A tyrosine on a strand, with a tryptophan nearby and a proline-bearing loop alongside, is the landmark of this site on an Excalibur calcium-binding domain-containing protein from Deinococcus. The starting design is an 81-residue minibinder that meets it with two helices and a C-terminal loop. All structures and binding outcomes here come from computation, not measurement.

Target sequence: MHRLIRPLLPLLLCGAAHATPAWVMPVTKLYPVPNQTSAPVRTLNARTALNLNRCYALWCDVQFGATRGWILRAAVNTTGDCRRLVPLGLKDLRRTEAAYHTSRDPNRNGVACEPMDRPLLGR

Starting binder: NDDNLTDAQYDSQYAEYAGFIEYVENDPTLKKRLKFSKKDFKKLLKLVKEGKKNPKKRKKVVKKIKKIFKKNGLGDPVTLQ

Structure prediction before any mutation:
Amino acid sequence: MHRLIRPLLPLLLCGAAHATPAWVMPVTKLYPVPNQTSAPVRTLNARTALNLNRCYALWCDVQFGATRGWILRAAVNTTGDCRRLVPLGLKDLRRTEAAYHTSRDPNRNGVACEPMDRPLLGR
Amino acid sequence: NDDNLTDAQYDSQYAEYAGFIEYVENDPTLKKRLKFSKKDFKKLLKLVKEGKKNPKKRKKVVKKIKKIFKKNGLGDPVTLQ
Repeated sequence: MHRLIRPLLPLLLCGAAHATPAWVMPVTKLYPVPNQTSAPVRTLNARTALNLNRCYALWCDVQFGATRGWILRAAVNTTGDCRRLVPLGLKDLRRTEAAYHTSRDPNRNGVACEPMDRPLLGR
Repeated sequence: NDDNLTDAQYDSQYAEYAGFIEYVENDPTLKKRLKFSKKDFKKLLKLVKEGKKNPKKRKKVVKKIKKIFKKNGLGDPVTLQ
């Protein structure tokens, strides 16, 4: 009695490839489009975990369970430093944003993860 | 501030809009959910191509992209309004 037939989980559904664990800090609305005037799909409690796909400017494309949608970038945080955050679009973060932290703002000008437009000489 | 941007600021906005539009183009689920008219999304793709070929036109290209987003019920994912 050893036929444990596990259904094959589609590998394409085991999370969006390269999805990044993240969370919202405040109570946050999840929208179907990146537009605050659209009717929210749901409200997320503070510190709700989700997967971050990518941010573009002030909006983040996220996955919460079976639901894909958009949240304001200001609500989103994740682990790591600016080398992880900048490619995700978590860049030029102001002090009011959840992902802002002084460890991410080494010049202490109130803007975290300022991306560099040109390569550093001598790295 | 928000009256006129420098050329470098328009280049940065162009890059963000181009990245967003190509992100949507390459994800059929997202493309369907955002409900762009087929005609308007093809205009967005042409505008991205034009701004890529001619950086001096990027101010005009960005302004046209913003109008199409507003027409299609999207906010401004690059500059929250």

That tyrosine is the target's Tyr56, contacted by Phe20 and Tyr23 from the binder's first helix. Each trial is compared with the reference, the best design so far, and its substitutions carry forward only if it becomes the new reference.

Trial 1 makes Y23W and D27S. Binding-wise, the variant is predicted to be about unchanged, so the reference stays. Trp23 still lies against the target's Arg54 and Tyr56 and reaches Trp70, but gives up the tyrosine's hydrogen bonds to Asp61 and Arg68. Ser27, in the loop after the first helix, loses the salt bridge to Arg68, and the binder's Glu16 loses its own to Lys91. New contacts, including a salt bridge from binder Arg33 to target Asp61, may compensate.

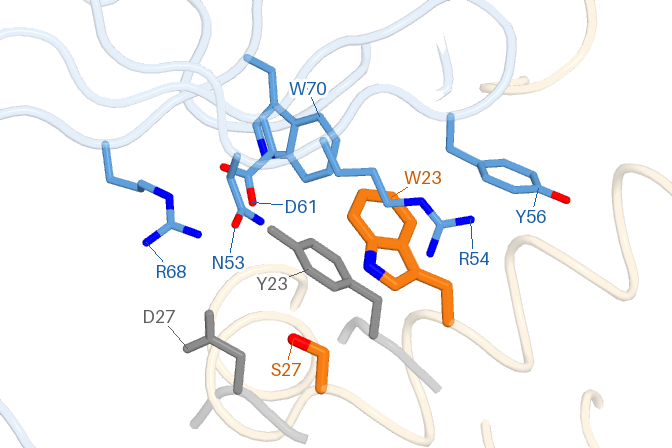
Y23W and D27S near target Arg54, Tyr56, Asp61, Arg68 and Trp70, with old side chains gray, new ones orange and target residues blue. These views use one predicted model apiece and draw its polar contacts as dashes; the text counts only contacts that most of the models share.

Trial 2 combines E16W and P77W. What the pair does, basically, is reduce predicted binding sharply. Glu16, on the first helix, pairs with the target's Lys91, while Pro77, in the C-terminal loop, makes a backbone hydrogen bond with Leu58. Tryptophan cannot supply the charge, and both replacements add bulk, but the variant has no reliable docked structure to check.

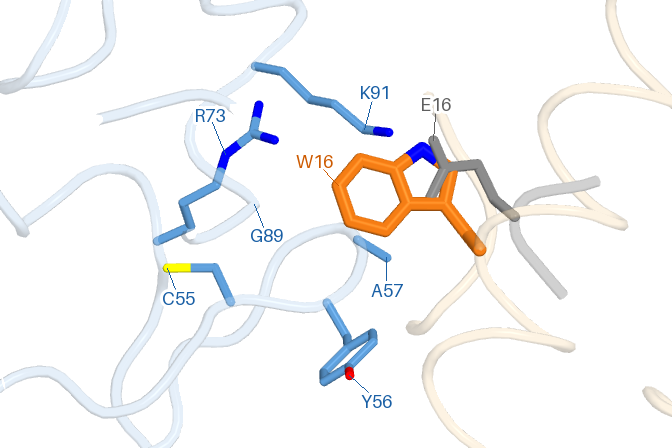
E16W with target Tyr56, Ala57 and Lys91.

Trial 3 brings L74M and T79S, both in the C-terminal loop. Against the target, this form is predicted to perform better, and it becomes the reference. Met74 covers the target's Val33 and Pro34 as leucine does, and Ser79 drops threonine's faint touch on Leu58. Binder Pro77 gains contact with Pro34, while Tyr23 loses its hydrogen bond to Arg68. These small shifts don't clearly explain the gain.

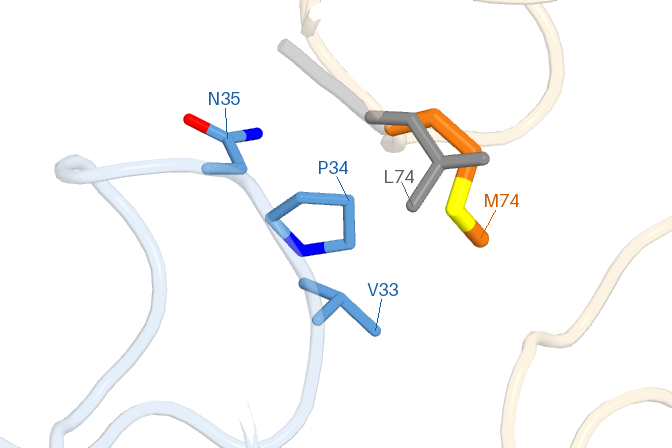
L74M beside target Val33, Pro34 and Asn35.

Trial 4 pairs R33M with L80P. The change seems to help predicted binding, and both carry forward. On the second helix, Arg33 hydrogen-bonds to the backbone of the target's Arg68, whereas Met33 rests against that residue, perhaps benefiting from not bringing a second positive charge. Pro80 sits more fully on target Leu58 than leucine does, and binder Leu34 picks up Trp70. Either substitution could be responsible.

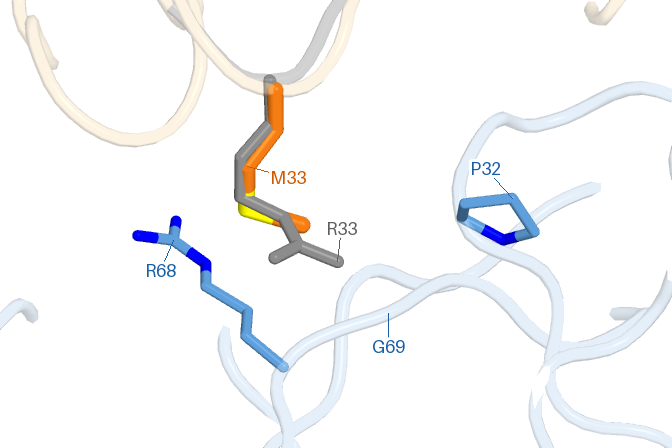
R33M near target Pro32, Arg68 and Gly69.

Trial 5 makes E16T and M74I. Binding-wise, the variant is predicted to be badly impaired. In the reference, Glu16 leans on the target's Ala57, hydrogen-bonds to its backbone and pairs with Lys91. Short, neutral threonine only grazes Tyr56 and Ala57. Ile74 keeps the contacts with target Val33 and Pro34, so position 16 is the more obvious suspect, though isoleucine's branching could matter too.

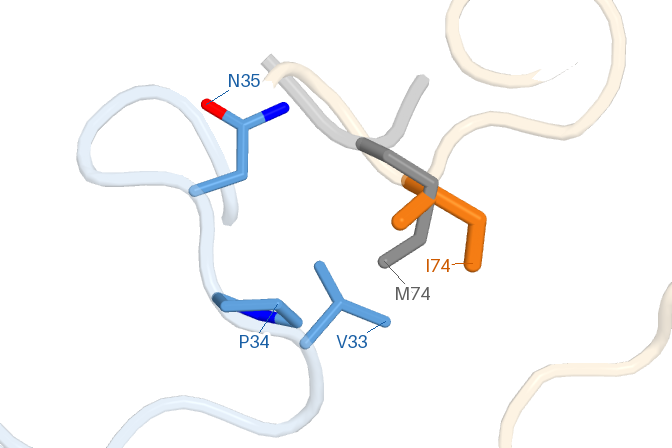
M74I beside target Val33, Pro34 and Asn35.

Trial 6 tries F20W and D27E. What these do is cut predicted binding heavily. Trp20 touches the same target residues as phenylalanine (Pro34, Tyr56 and Trp70), and Glu27 keeps the salt bridge to Arg68. Elsewhere, binder Leu34 leaves Trp70 and Met74 leaves Pro34, although Tyr23 and Leu30 gain contacts. The larger ring may push its neighbours aside, but the contacts alone don't account for so large a drop.

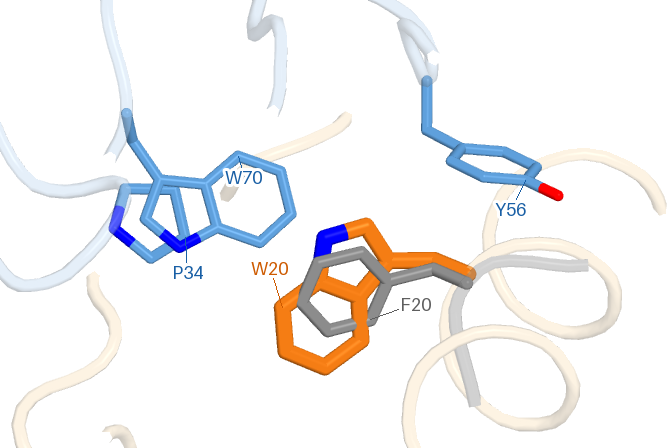
F20W among target Pro34, Tyr56 and Trp70.

Trial 7 combines E16V and L30Y. Against the target, this form is expected to perform far worse than the reference. Valine can replace neither Glu16's salt bridge nor its hydrogen bond. Leu30, on the second helix, fits against the target's Arg68 and Trp70, where tyrosine may be too large. The model cannot place the variant with confidence, so both explanations are inferences.

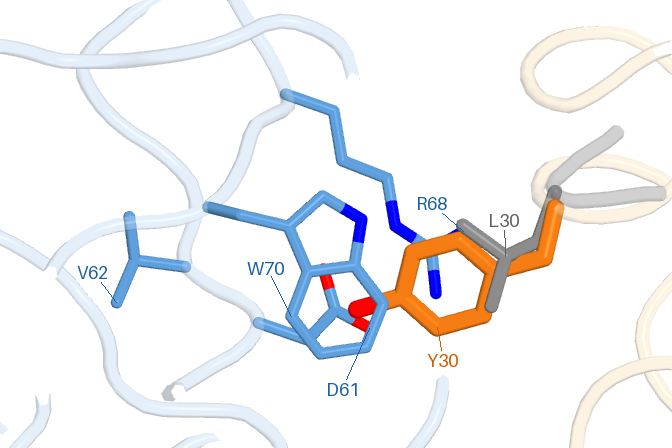
L30Y, laid onto the earlier design's pose, with target Asp61, Arg68 and Trp70.

Trial 8 brings E16S and M74H. The change seems to hurt predicted binding badly, and no dependable complex emerges. Serine lacks the charge to pair with the target's Lys91, while histidine puts a polar ring where methionine covers the nonpolar Val33 and Pro34. Either could plausibly loosen the interface.

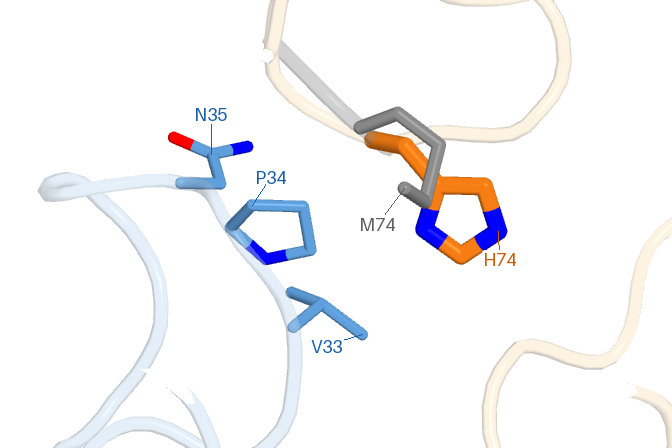
M74H beside target Val33, Pro34 and Asn35.

Trial 9 makes F20A and G73K. Binding-wise, the variant is predicted to be severely impaired, with its position on the target uncertain. Alanine removes the ring that spans the target's Pro34, Tyr56 and Trp70, probably leaving a hollow. Gly73 hydrogen-bonds through its backbone to target Asn35, and lysine may not tolerate the same loop geometry.

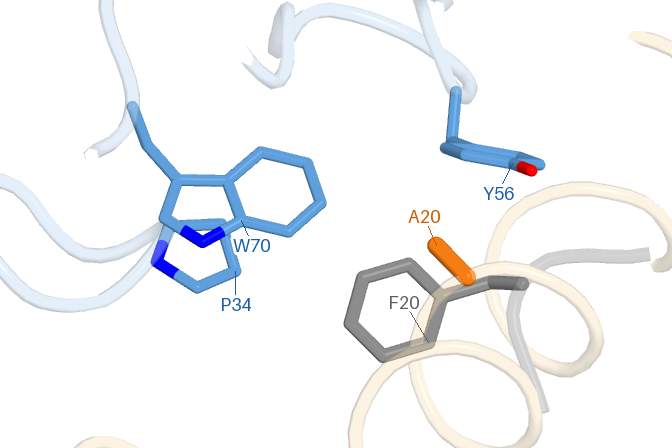
F20A among target Pro34, Tyr56 and Trp70.

Trial 10 pairs G19Y with V78L. What the pair does, basically, is lower predicted binding a great deal. Gly19 brings the first helix close enough for a backbone hydrogen bond to the target's Tyr56, so a large ring may have no room. Leucine also enlarges the side chain resting on target Ala57. Without a trustworthy structure, crowding remains a guess.

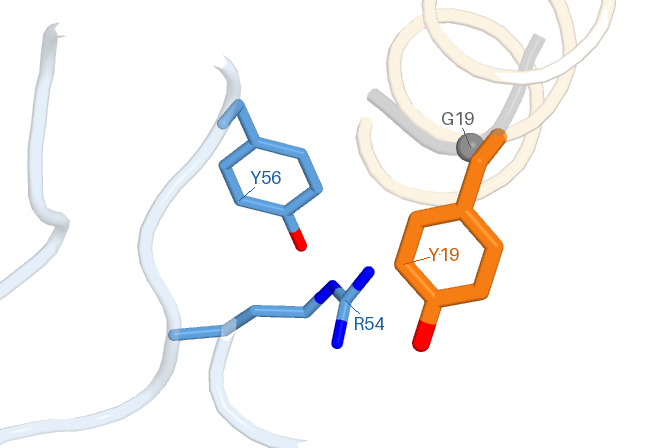
G19Y near target Arg54 and Tyr56.

Trial 11 tries F20W and Y23A. Against the target, this form is predicted to perform far worse, and it finds no convincing placement. Alanine gives up the ring that lies across the target's Arg54, Tyr56 and Asp61, along with the hydrogen bond to Asp61. Trp20, which also appears in trial 6, does not make up for it and may add trouble of its own.

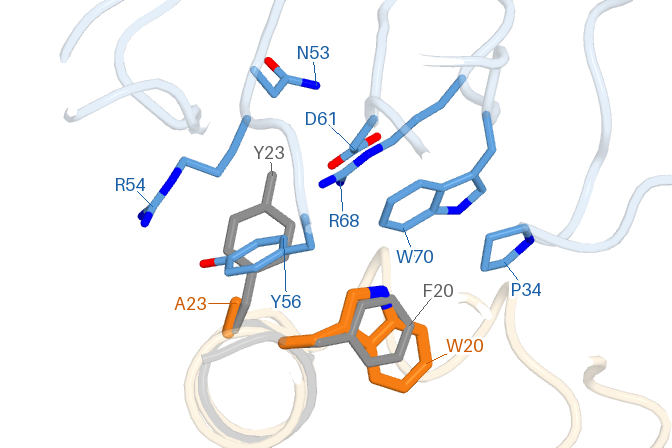
Y23A and F20W, laid onto the earlier design's pose, with target Pro34, Arg54, Tyr56, Asp61 and Trp70.

Trial 12 combines Y23E and M33D. The change seems to hurt greatly in the prediction, leaving the binding geometry unresolved. Glu23 replaces an aromatic ring with a negative charge near the target's Asp61, which probably repels it. Asp33 might look like a partner for target Arg68, but it removes methionine's nonpolar contact and is a poor helix former.

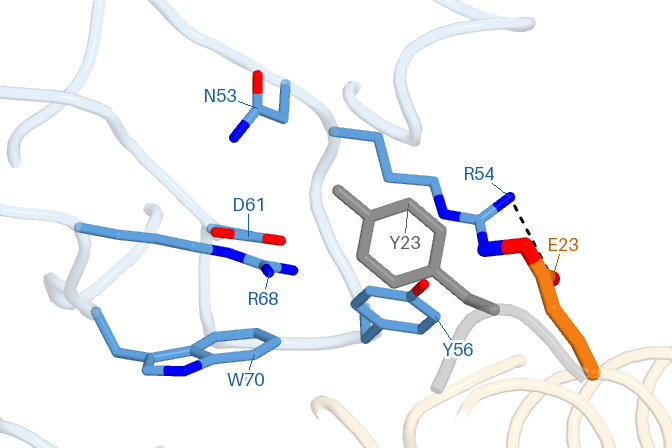
Y23E near target Arg54, Tyr56, Asp61 and Arg68.

Trial 13 makes M74L and P77F. Binding-wise, the variant is predicted to be greatly improved, and it becomes the reference. Leu74 restores the starting residue, still on the target's Val33 and Pro34. Phe77 gives up proline's backbone hydrogen bond with Leu58, but keeps Pro34 and adds Tyr56, Ala57 and Trp59. That broad nonpolar contact is the likely source of the gain, although the two substitutions arrive together.

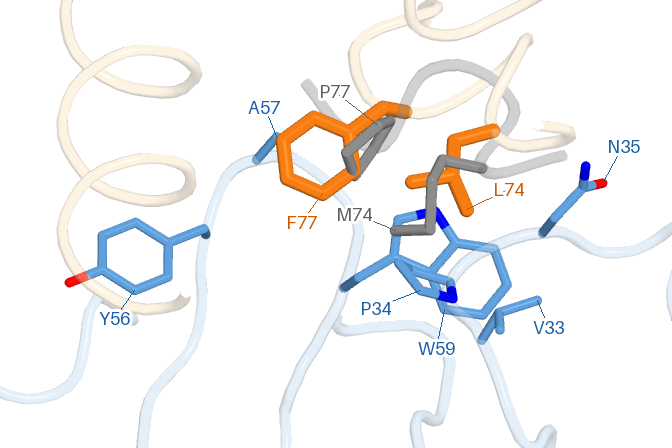
P77F and M74L with target Val33, Pro34, Tyr56, Ala57 and Trp59.

Trial 14 brings L30F and L74V. What they do is reduce predicted binding steeply, with no well-defined complex. Phenylalanine puts a rigid ring where Leu30 fits against the target's Arg68 and Trp70, and valine shortens the side chain covering Val33 and Pro34. One may be too large and the other too small.

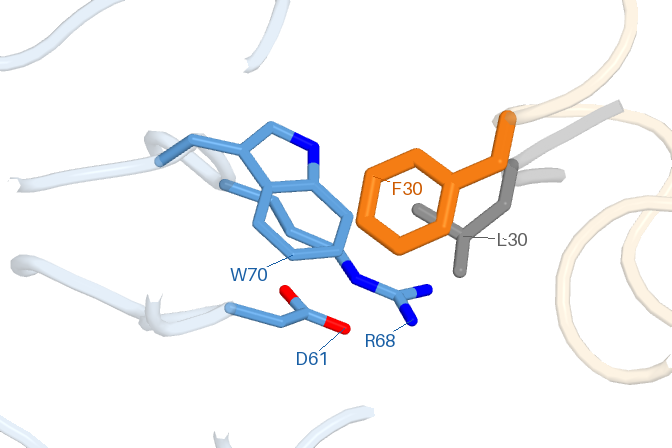
L30F near target Asp61, Arg68 and Trp70.

Trial 15 pairs L34E with S79T. Against the target, this form is modelled as performing far worse than the reference. Binder Leu34, on the second helix, covers the target's Val33 and Pro34, whereas glutamate makes no lasting contact. Binder Leu74 also slips off Val33, and Met33 off Arg68. Position 79 only brushes Leu58 either way, so placing a charge by a nonpolar patch is the likelier problem.

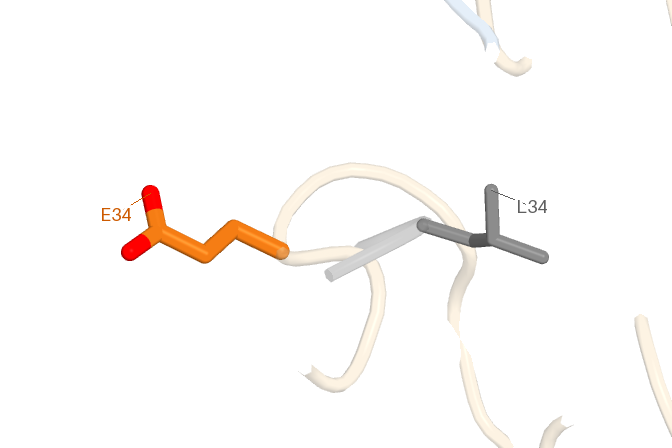
L34E, with the old binder laid onto the new pose and no target residue close enough to draw.

Trial 16 tries Y23F and L30Q. The change seems to hurt predicted binding considerably. Lacking the hydroxyl, Phe23 loses the hydrogen bond to the target's Asp61, and it leaves Arg54 while keeping Tyr56 and gaining Trp70. Gln30 hydrogen-bonds to Trp70 but no longer rests on Arg68, and neither does Met33. Since trial 1 does without the hydroxyl, the wider loss of packing may matter more.

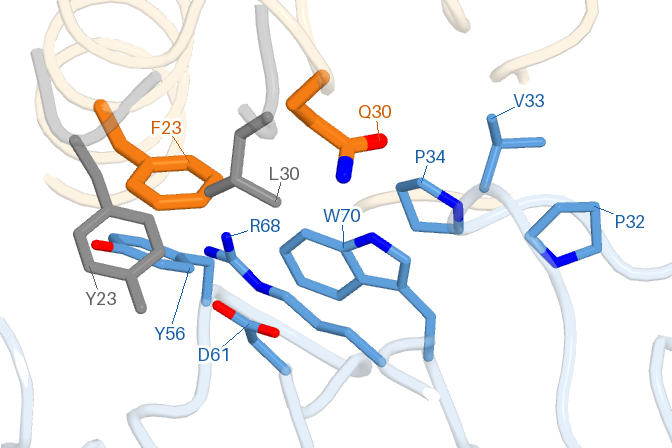
Y23F and L30Q with target Tyr56, Asp61, Arg68 and Trp70.

Trial 17 makes F77P and S79T, both returns to starting residues. Binding-wise, the variant is predicted to be strongly impaired. Pro77 recovers the backbone hydrogen bond with the target's Leu58 but loses Tyr56, Ala57 and Trp59, while Thr79 stays marginal. Together with trial 13, this suggests that the ring is worth more than the hydrogen bond, though a cost from threonine can't be excluded.

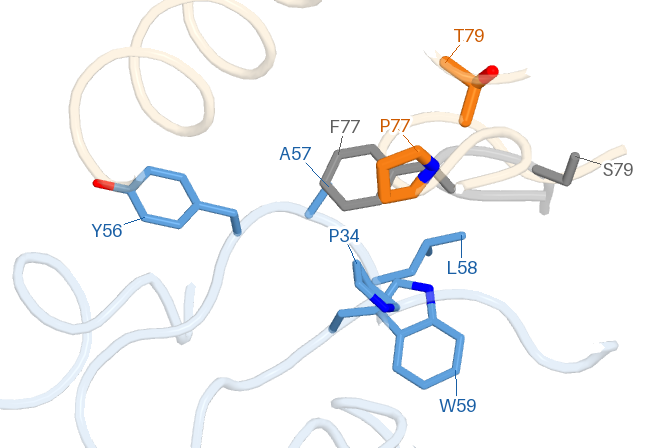
F77P and S79T with target Pro34, Tyr56, Ala57, Leu58 and Trp59.

Trial 18 combines E16D and V78F. What the pair does, basically, is leave predicted binding about as it was, so the reference stays. Asp16 loses the hydrogen bond to the target's Ala57 backbone but keeps the salt bridge to Lys91, which suggests that charge matters more than length here. Phe78 rests on Ala57 as valine does, so the drop in trial 10 is hard to blame on size at position 78.

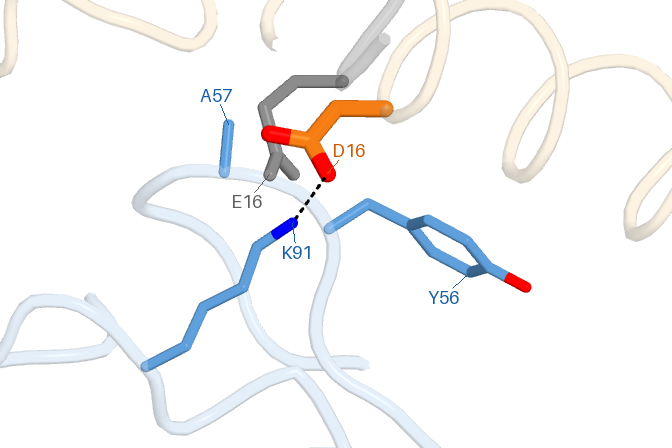
E16D near target Tyr56, Ala57 and Lys91.

Trial 19 brings E16F and L30Y. Against the target, this form is predicted to perform far worse, and it cannot be positioned reliably. Phe16 removes the acid facing the target's Lys91, and Tyr30 again puts a ring in leucine's place by Arg68 and Trp70. This echoes trial 7, without separating the two effects.

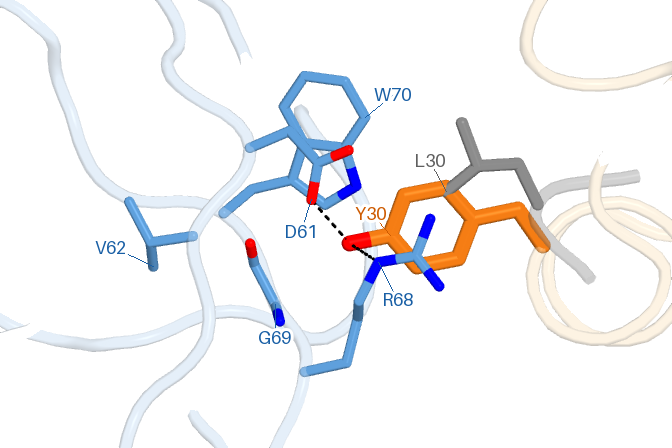
L30Y near target Asp61, Arg68 and Trp70.

The overall best is the design from trial 13, predicted to bind far better than the start. It carries R33M, P77F, T79S and L80P.

Final binder: NDDNLTDAQYDSQYAEYAGFIEYVENDPTLKKMLKFSKKDFKKLLKLVKEGKKNPKKRKKVVKKIKKIFKKNGLGDFVSPQ

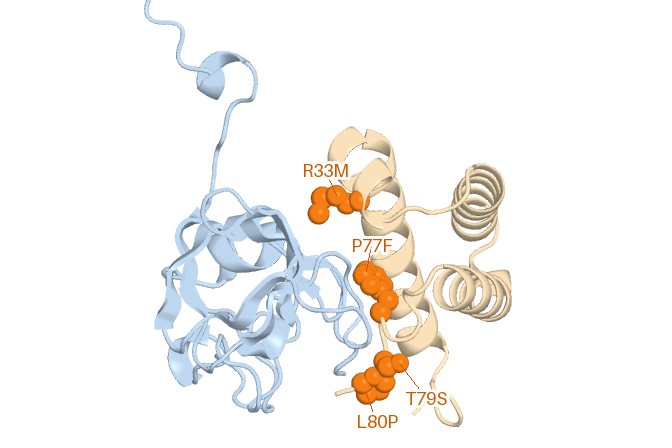
The whole final complex, with the target pale blue, the binder pale orange and side chains that differ from the start as orange spheres.

The predictions favor a binder that covers the target's Pro34, Tyr56 and Trp70 region with well-fitted nonpolar side chains. That means phenylalanine at binder position 20, tyrosine or possibly tryptophan at 23 and, most persuasively, phenylalanine at 77 reaching toward Trp59. Around these, they favor leucine at 30 and methionine at 33 against the target's Arg68, with leucine at 34 and leucine or methionine at 74 over its Val33 and Pro34. An acid at 16 facing Lys91 looks important, since every variant without one fares far worse, while the acid at 27 appears more negotiable.

The predictions argue against replacing the glycines at 19 and 73 with large residues, resizing Phe20, putting rings at 30, placing acids at 23, 33 or 34, and using histidine or beta-branched residues at 74. Because every trial changes two residues, these are leads about individual positions and still need testing singly.